Designing a minibinder for an HxlR family regulator

The target is a DNA-binding HxlR family transcriptional regulator from Actinomycetes.

Target sequence: MSSSTASARVTRSDAARQDPAPSVRQAPAHVVEGFEHIDAEKCRSFERSAELVGRKWTAGIMLAGMLGARRFVEYRGHVEGISGRLLTQRLRELELEGLLEREVIATKPVQITYRPTERGIGLMRALHPLITWSVADQHLAEASHQPAASER

Starting binder: KKKKKKKKKAIQKLSDKLVELQIKMLTDAMDSVDKMTKEEEEKFLDKQKKKLIKLAKKVKKDAPDDPELKEQLKDAFEQYEEMEEIFEDDD

A model of the two together, with the target as the first chain:
Amino acid sequence: MSSSTASARVTRSDAARQDPAPSVRQAPAHVVEGFEHIDAEKCRSFERSAELVGRKWTAGIMLAGMLGARRFVEYRGHVEGISGRLLTQRLRELELEGLLEREVIATKPVQITYRPTERGIGLMRALHPLITWSVADQHLAEASHQPAASER
Amino acid sequence: KKKKKKKKKAIQKLSDKLVELQIKMLTDAMDSVDKMTKEEEEKFLDKQKKKLIKLAKKVKKDAPDDPELKEQLKDAFEQYEEMEEIFEDDD
């Protein structure tokens, strides 16, 4: 776990204007609301999870599994643009990372499935609000890039 | 009666071998996709097809009229064709 050399100094956000001990003044708090309790350890944990999810195709494949994909062809149909070779590599990587689990089912025909693990489900549930944010952000980006409206 | 039981055991052994072959070829393909050259991939695919054909000949010899094995064999060849997609590159 990497240590941050820029660790924030512990500061008090309250306004102790009537402090009898003389000149200790609290610096203004610039922490955005909702982030007041994010210490260095939480930052490092977040960074590790963000790197894991930020690998190409990972979020799309995990989302496909949350939406019910299990067999190879189902994942391939959900994750547009991925080749069979690359999908196979990513599914194996996600299995080794513990985010998906492979099950071999000796039916006729044989089925091989990939299902989100409890760890994978937990990760994707934590990311669920990102879907809403992403849709809203895309709408803003589309509005700001509308051409012909730049006339004035 | 004894012939019927012995024939049923033989059919079950063939069915089990087919399942084992399908499991092994699919898992080997998925585990090896990054580790083979294109020439090695072609040899791998050819080898799996030859194993299926050999087992198909044994099914036709030992259980020619078993409809469940015939359907199972058909499914195995279809699954072999699907396995080829594991090695498809993007264009």

All structures and binding changes here are computed predictions, not measurements.

1. Relative to the starting design, Met30Ile/Glu85Met/Phe87Tyr makes a better predicted binder. In the first helix, Ile30 keeps methionine's contact with target Thr88 but trades target Phe72 and Tyr114 for Arg102 and Ile112. In the third helix, Met85 gives up a salt bridge to target Arg76, while Tyr87 keeps the backbone hydrogen bond to target Arg85 and also rests against that residue. The new packing may outweigh the lost charge pair, though no substitution can be credited alone. This design becomes the incumbent.

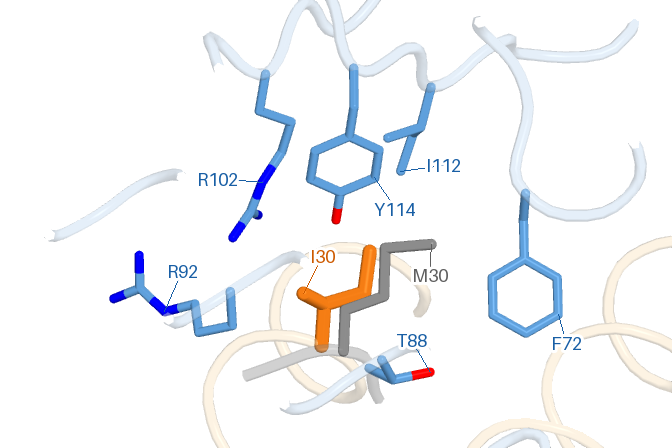
Met30Ile, with the old side chain gray, the new one orange, and target residues including Phe72, Thr88, Arg102 and Ile112 blue. Throughout, dashed lines are the polar contacts of just the one model drawn; the discussion ignores those that don't recur across predictions.

2. The short version for Val19Ile/Lys24Asp/Lys60Glu: likely no change in predicted binding. Ile19, in the first helix, lies against target Ala106 and Lys108 just as valine does, although binder Ser15 loses its hydrogen bond to that lysine. Both charge reversals fall at positions with no lasting target contact, which may be why they pass unnoticed. The incumbent stays.

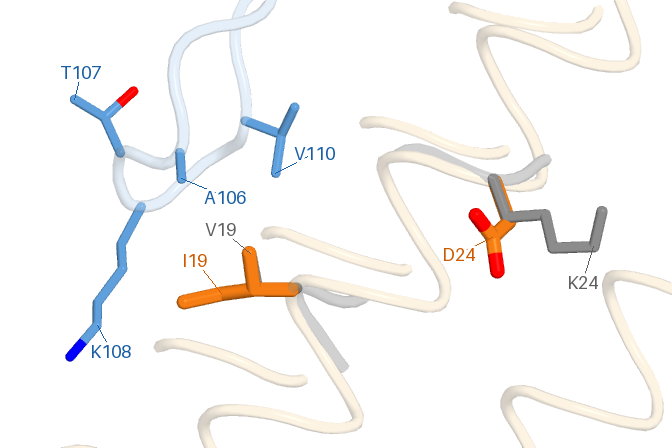
Val19Ile/Lys24Asp, shown with target Ala106, Lys108 and Val110.

3. Leu26Met/Ile30Val/Glu88Arg on the target: probable impairment, and a large one, in modelled binding. Met26, in the first helix, still reaches target Ile112 but loses Val110, and the shorter Val30 exchanges target Ile112 for Arg92. In the binder's tail, Arg88 loses the backbone hydrogen bond that glutamate makes with target Arg85. A positive side chain plausibly suits this arginine-rich surface poorly, though the altered packing could matter too. Nothing is kept.

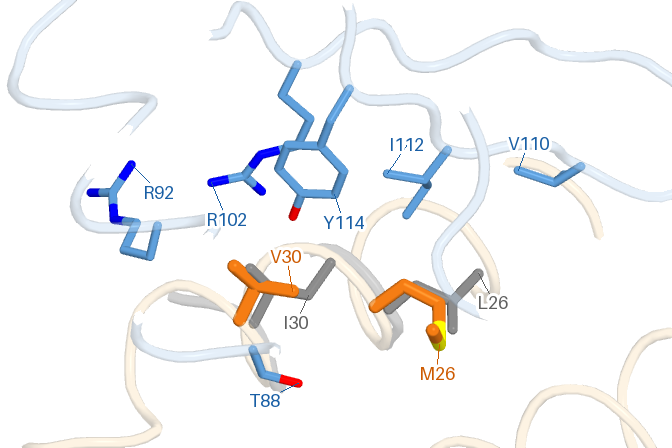
Leu26Met/Ile30Val, shown with target Thr88, Arg92, Arg102, Val110 and Ile112.

4. Relative to the incumbent, Leu26Ile/Gln79His/Tyr87Trp makes a much poorer predicted binder. Gln79, in the third helix, hydrogen-bonds to the backbone of target Val110, whereas histidine only leans on that residue. Ile26 loses its contact with the same valine, and binder Ile30 slips off target Ile112. Trp87 preserves tyrosine's contacts, so my suspicion falls on positions 26 and 79. All three substitutions are dropped.

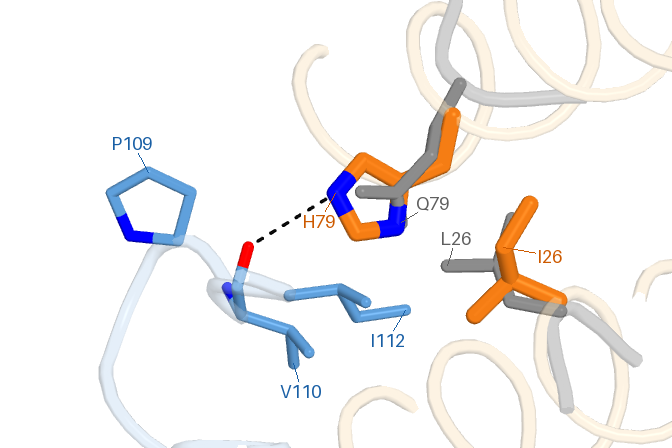
Leu26Ile/Gln79His, shown with target Pro109, Val110 and Ile112.

5. The short version for Val19Ile/Glu82Ile/Met83Ala: better binding is predicted. Ile19 now reaches target Val110 as well as Ala106 and Lys108. Ile82 grazes target Phe72 and Val73, and position 83 stays off the interface. Binder Gln22 gains a hydrogen bond to the target Val110 backbone, and binder Glu68 forms a salt bridge with target Lys108 as Ser15 lets go of it. Val19Ile brings no gain in step 2, so the third-helix changes may contribute, perhaps by adjusting how the helices sit. All three carry forward as the new incumbent.

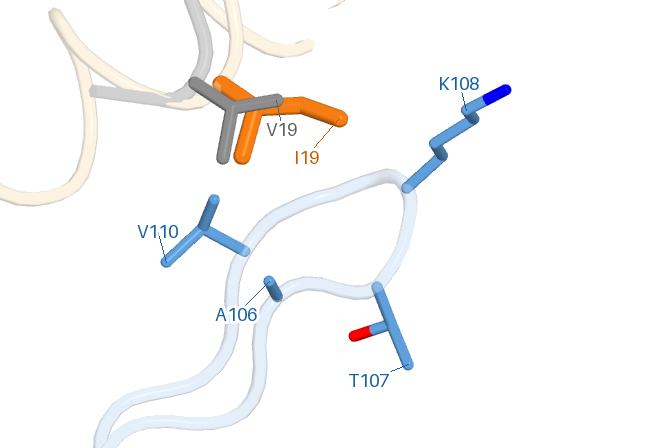
Val19Ile, shown with target Ala106, Thr107, Lys108 and Val110.

6. Glu20Gln/Lys35Thr/Glu40Gln on the target: a probable wash in computed binding. None of these positions holds on to the target before or after losing its charge. Binder Asp34 picks up a salt bridge to target Arg92 with no apparent benefit, a reminder that an extra charge pair need not pay off. The incumbent stands.

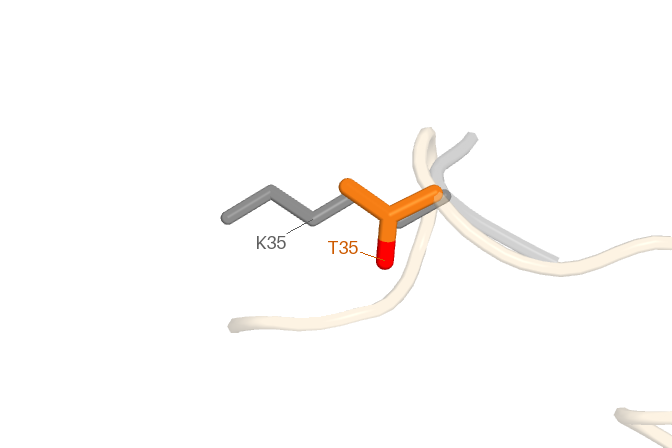
Lys35Thr, with no target residue near enough to draw.

7. Relative to the incumbent, Leu26Glu/Ser32Asp/Asp89Arg is expected to bind more poorly. Glu26 keeps contact with target Ile112 and adds a hydrogen bond to Tyr114, but it puts a charge in a greasy spot. In the tail, Arg89 replaces a salt bridge to target Arg85 with two positive charges side by side. Asp32 makes no persistent contact, so the cost probably comes from desolvating Glu26, repelling the arginine, or both. The set is discarded.

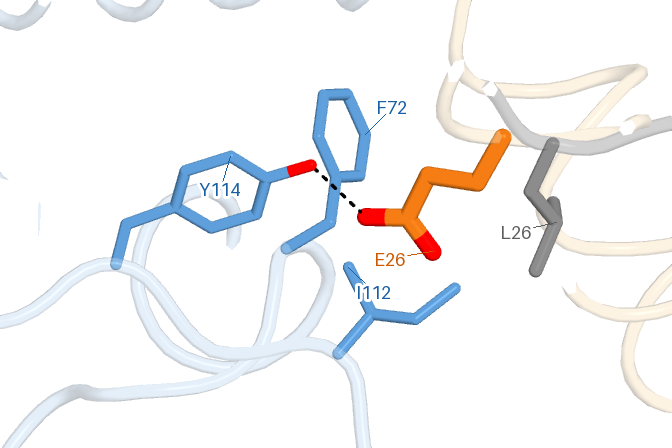
Leu26Glu, shown with target Phe72, Ile112 and Tyr114.

8. The short version for Ile23Val/Glu68Gln/Glu88Ala: likely worse binding, as modelled. Val23 still touches target Val104 and Val110. Gln68, however, loses the salt bridge to target Lys108, and Ala88 loses the one to target Arg76 along with a backbone bond to Gly84, retaining only the bond to Arg85. Removing acids that face a basic surface is the likeliest explanation. The incumbent remains.

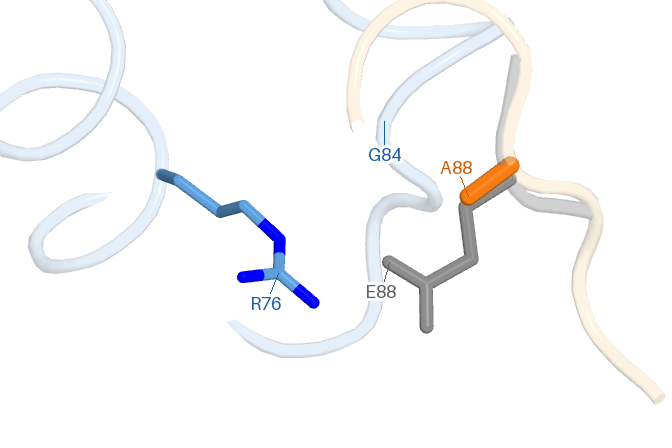
Glu88Ala, shown with target Arg76 and Gly84.

9. Thr27Val/Lys60Glu/Glu71Gln on the target: a predicted wash. Valine is about the size of threonine, and either one only brushes target Arg102, Val104 and Ile112 from the first helix. Making that position nonpolar seems to achieve little without more reach. Positions 60 and 71 have no regular partner on the target, and none of the substitutions is adopted.

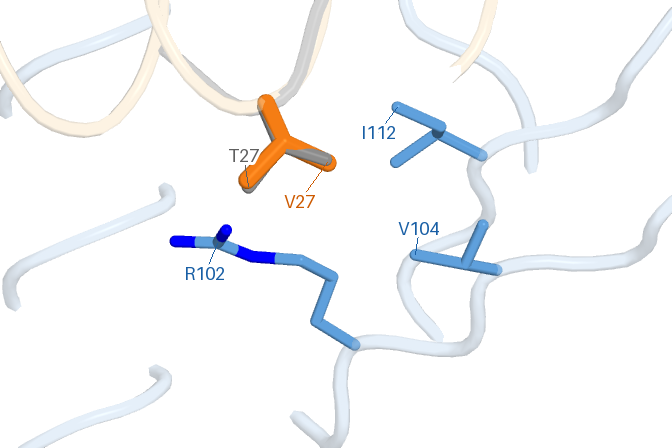
Thr27Val, shown with target Arg102, Val104 and Ile112.

10. Relative to the incumbent, Lys5Gly/Pro67Lys/Asp91Asn makes an equivalent predicted binder. These positions sit in the first helix, the third helix and the tip of the tail, and none engages the target in either form. Binder Met85 gains contact with target Arg76, to no evident effect. The incumbent is unchanged.

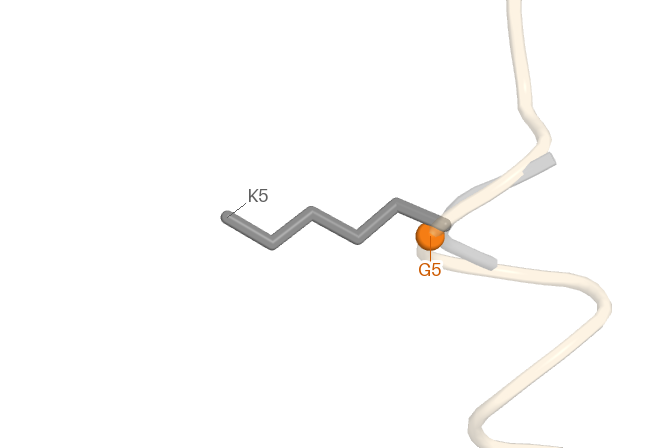
Lys5Gly, with no target residue within drawing range.

11. The short version for Leu26Ala/Tyr87Gln/Glu88Phe: much worse binding is expected. Ala26 still meets target Ile112, but has less surface to offer. Gln87 loses the backbone hydrogen bond to target Arg85, and Phe88 forfeits both the salt bridge to target Arg76 and the backbone bonds to Gly84 and Arg85. Binder Asp89 loses its salt bridge too. This looks like a dislodged tail, possibly compounded by thinner packing at position 26, and nothing carries forward.

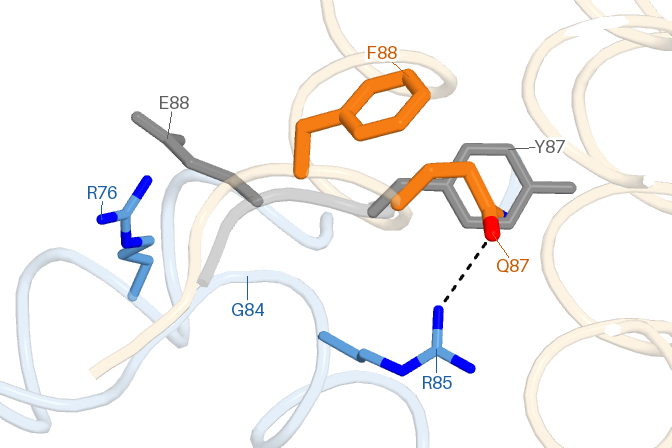
Tyr87Gln/Glu88Phe, shown with target Arg76, Gly84 and Arg85.

12. Leu26Phe/Tyr87Trp/Asp90Leu on the target: a large predicted impairment. The direct contacts hardly explain it, since the new residues still meet target Ile112, Arg85 and Ser83, respectively. Elsewhere, binder Gln22 loses its hydrogen bond to target Val110, and binder Ile30 loses target Ile112. The bulkier rings may nudge the binder out of place, and Leu90 also removes a negative charge from the tail. The incumbent holds.

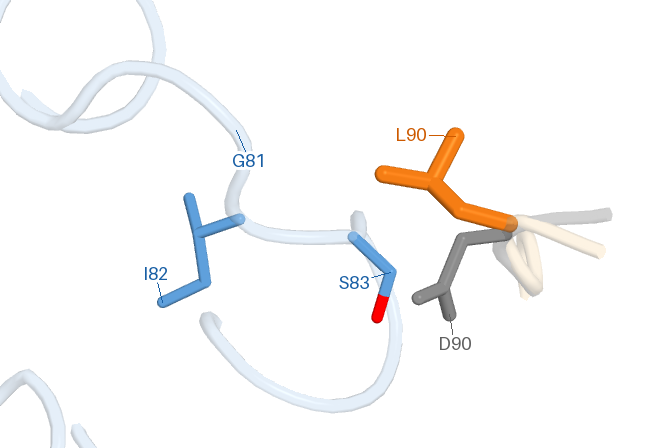
Asp90Leu, shown with target Gly81, Ile82 and Ser83.

13. Relative to the incumbent, Gln22Glu/Ile30Met/Tyr87Phe is computed to bind about equally well. Glu22 preserves the hydrogen bond to target Val110, and Met30 adds target Arg102 and Tyr114 to its contacts. Phe87 keeps the bond to target Arg85, which uses the binder's backbone and needs no hydroxyl. Two substitutions from step 1 are reversed here, so neither appears essential in this setting. The incumbent is retained.

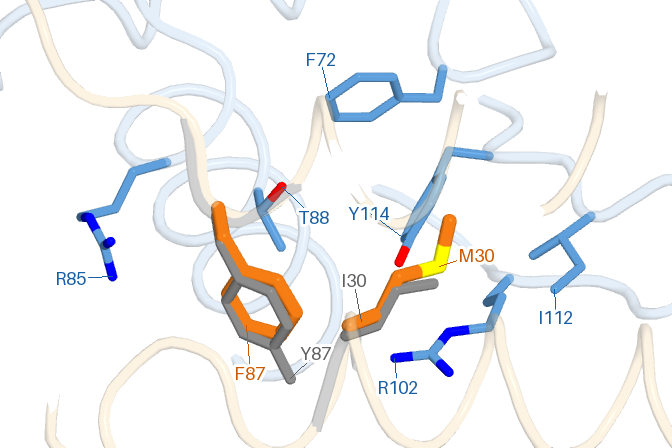
Ile30Met/Tyr87Phe, shown with target Arg85, Thr88, Arg102, Ile112 and Tyr114.

14. The short version for Gln22Ile/Ile23Asn/Leu26Trp: far worse predicted binding. The Ile22 side chain cannot hydrogen-bond to target Val110, and polar Asn23 loses that valine while keeping Val104. Trp26 reaches target Phe72 as well as Ile112, but binder Ile19 comes off target Ala106 and Lys108, and binder Ile30 off target Ile112. The first helix seems to fit less well along its length, and the set is rejected.

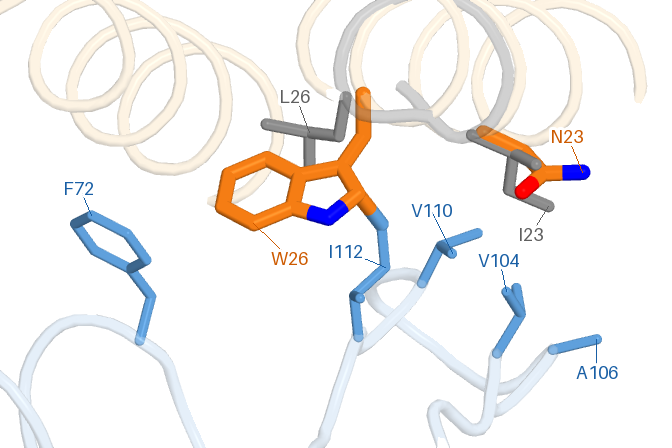
Ile23Asn/Leu26Trp, shown with target Phe72, Val104, Val110 and Ile112.

15. Gln72Tyr/Gln79Phe/Met85Glu on the target: probable impairment, by a wide computed margin. Tyr72 adds a hydrogen bond to target Lys108, and Glu85 pairs with target Arg76, but binder Glu88 loses its own bridge to that arginine. Phe79 cannot hydrogen-bond to the target Val110 backbone, and binder Gln22 loses its bond there as well. Together with step 4, this suggests that a ring is a poor stand-in for the Gln79 amide. None of these is kept.

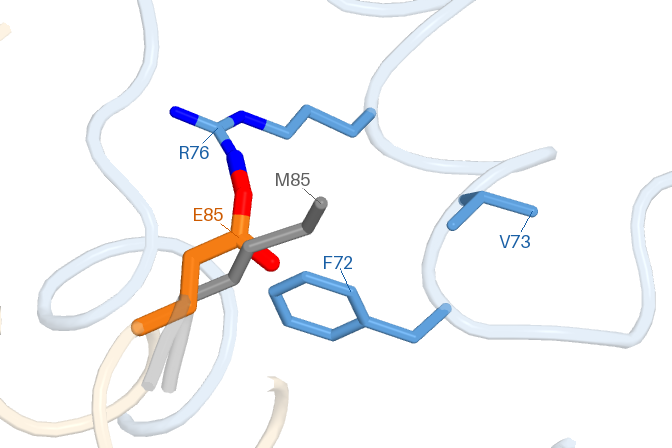
Met85Glu, shown with target Phe72, Val73 and Arg76.

16. Relative to the incumbent, Ile19Met/Asp34Asn/Ile86Leu makes an equivalent binder in the predictions. Met19 covers the same target residues as isoleucine. Asn34, in the loop after the first helix, keeps the hydrogen bond to target Gln89 and adds one to Arg85. Leu86 still sits against target Phe72 and Thr88 with its backbone bond to Arg85 intact. These conservative swaps seem to preserve what matters, and the incumbent stays.

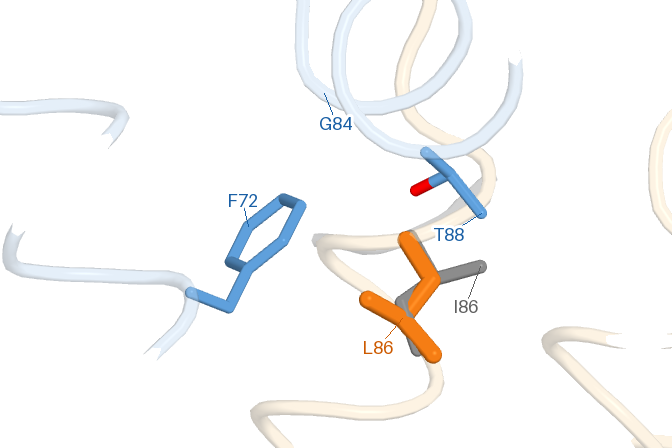
Ile86Leu, shown with target Phe72, Gly84 and Thr88.

The best design overall comes from step 5. It carries Val19Ile/Met30Ile/Glu82Ile/Met83Ala/Glu85Met/Phe87Tyr and is predicted to bind far better than the start, with a confidently modelled interface.

Final binder: KKKKKKKKKAIQKLSDKLIELQIKMLTDAIDSVDKMTKEEEEKFLDKQKKKLIKLAKKVKKDAPDDPELKEQLKDAFEQYEIAEMIYEDDD

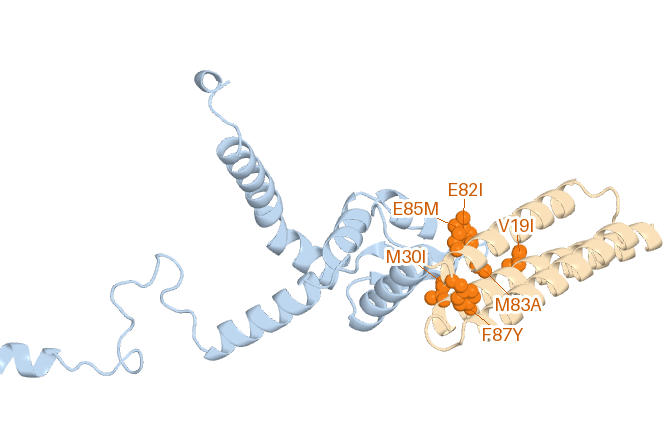
The final complex, with the target pale blue, the binder pale orange and side chains that differ from the start as orange spheres.

So what does this target want? Every step bundles substitutions, so the advice for each position is an inference. The predictions favor a nonpolar stripe at binder positions 19, 23, 26 and 30, covering target Ala106, Val104, Val110, Ile112 and Thr88. Isoleucine or methionine serves at 19 and 30. Ile23 and Leu26 are best left alone, as every variant replacing either fares worse. The target Val110 backbone appears to want hydrogen-bonding partners: glutamine at binder position 79, and glutamine or glutamate at 22.

Near the binder's C-terminus, the predictions favor isoleucine or leucine at 86, against target Phe72 and Thr88, and phenylalanine or tyrosine at 87. They also favor acids at binder positions 68, 88 and 89, facing target Lys108, Arg76 and Arg85, with the tail's backbone bonded to target Gly84 and Arg85. They argue against positive charges at 88 or 89, rings at 26 or 79, and new contacts bought at the expense of those backbone hydrogen bonds.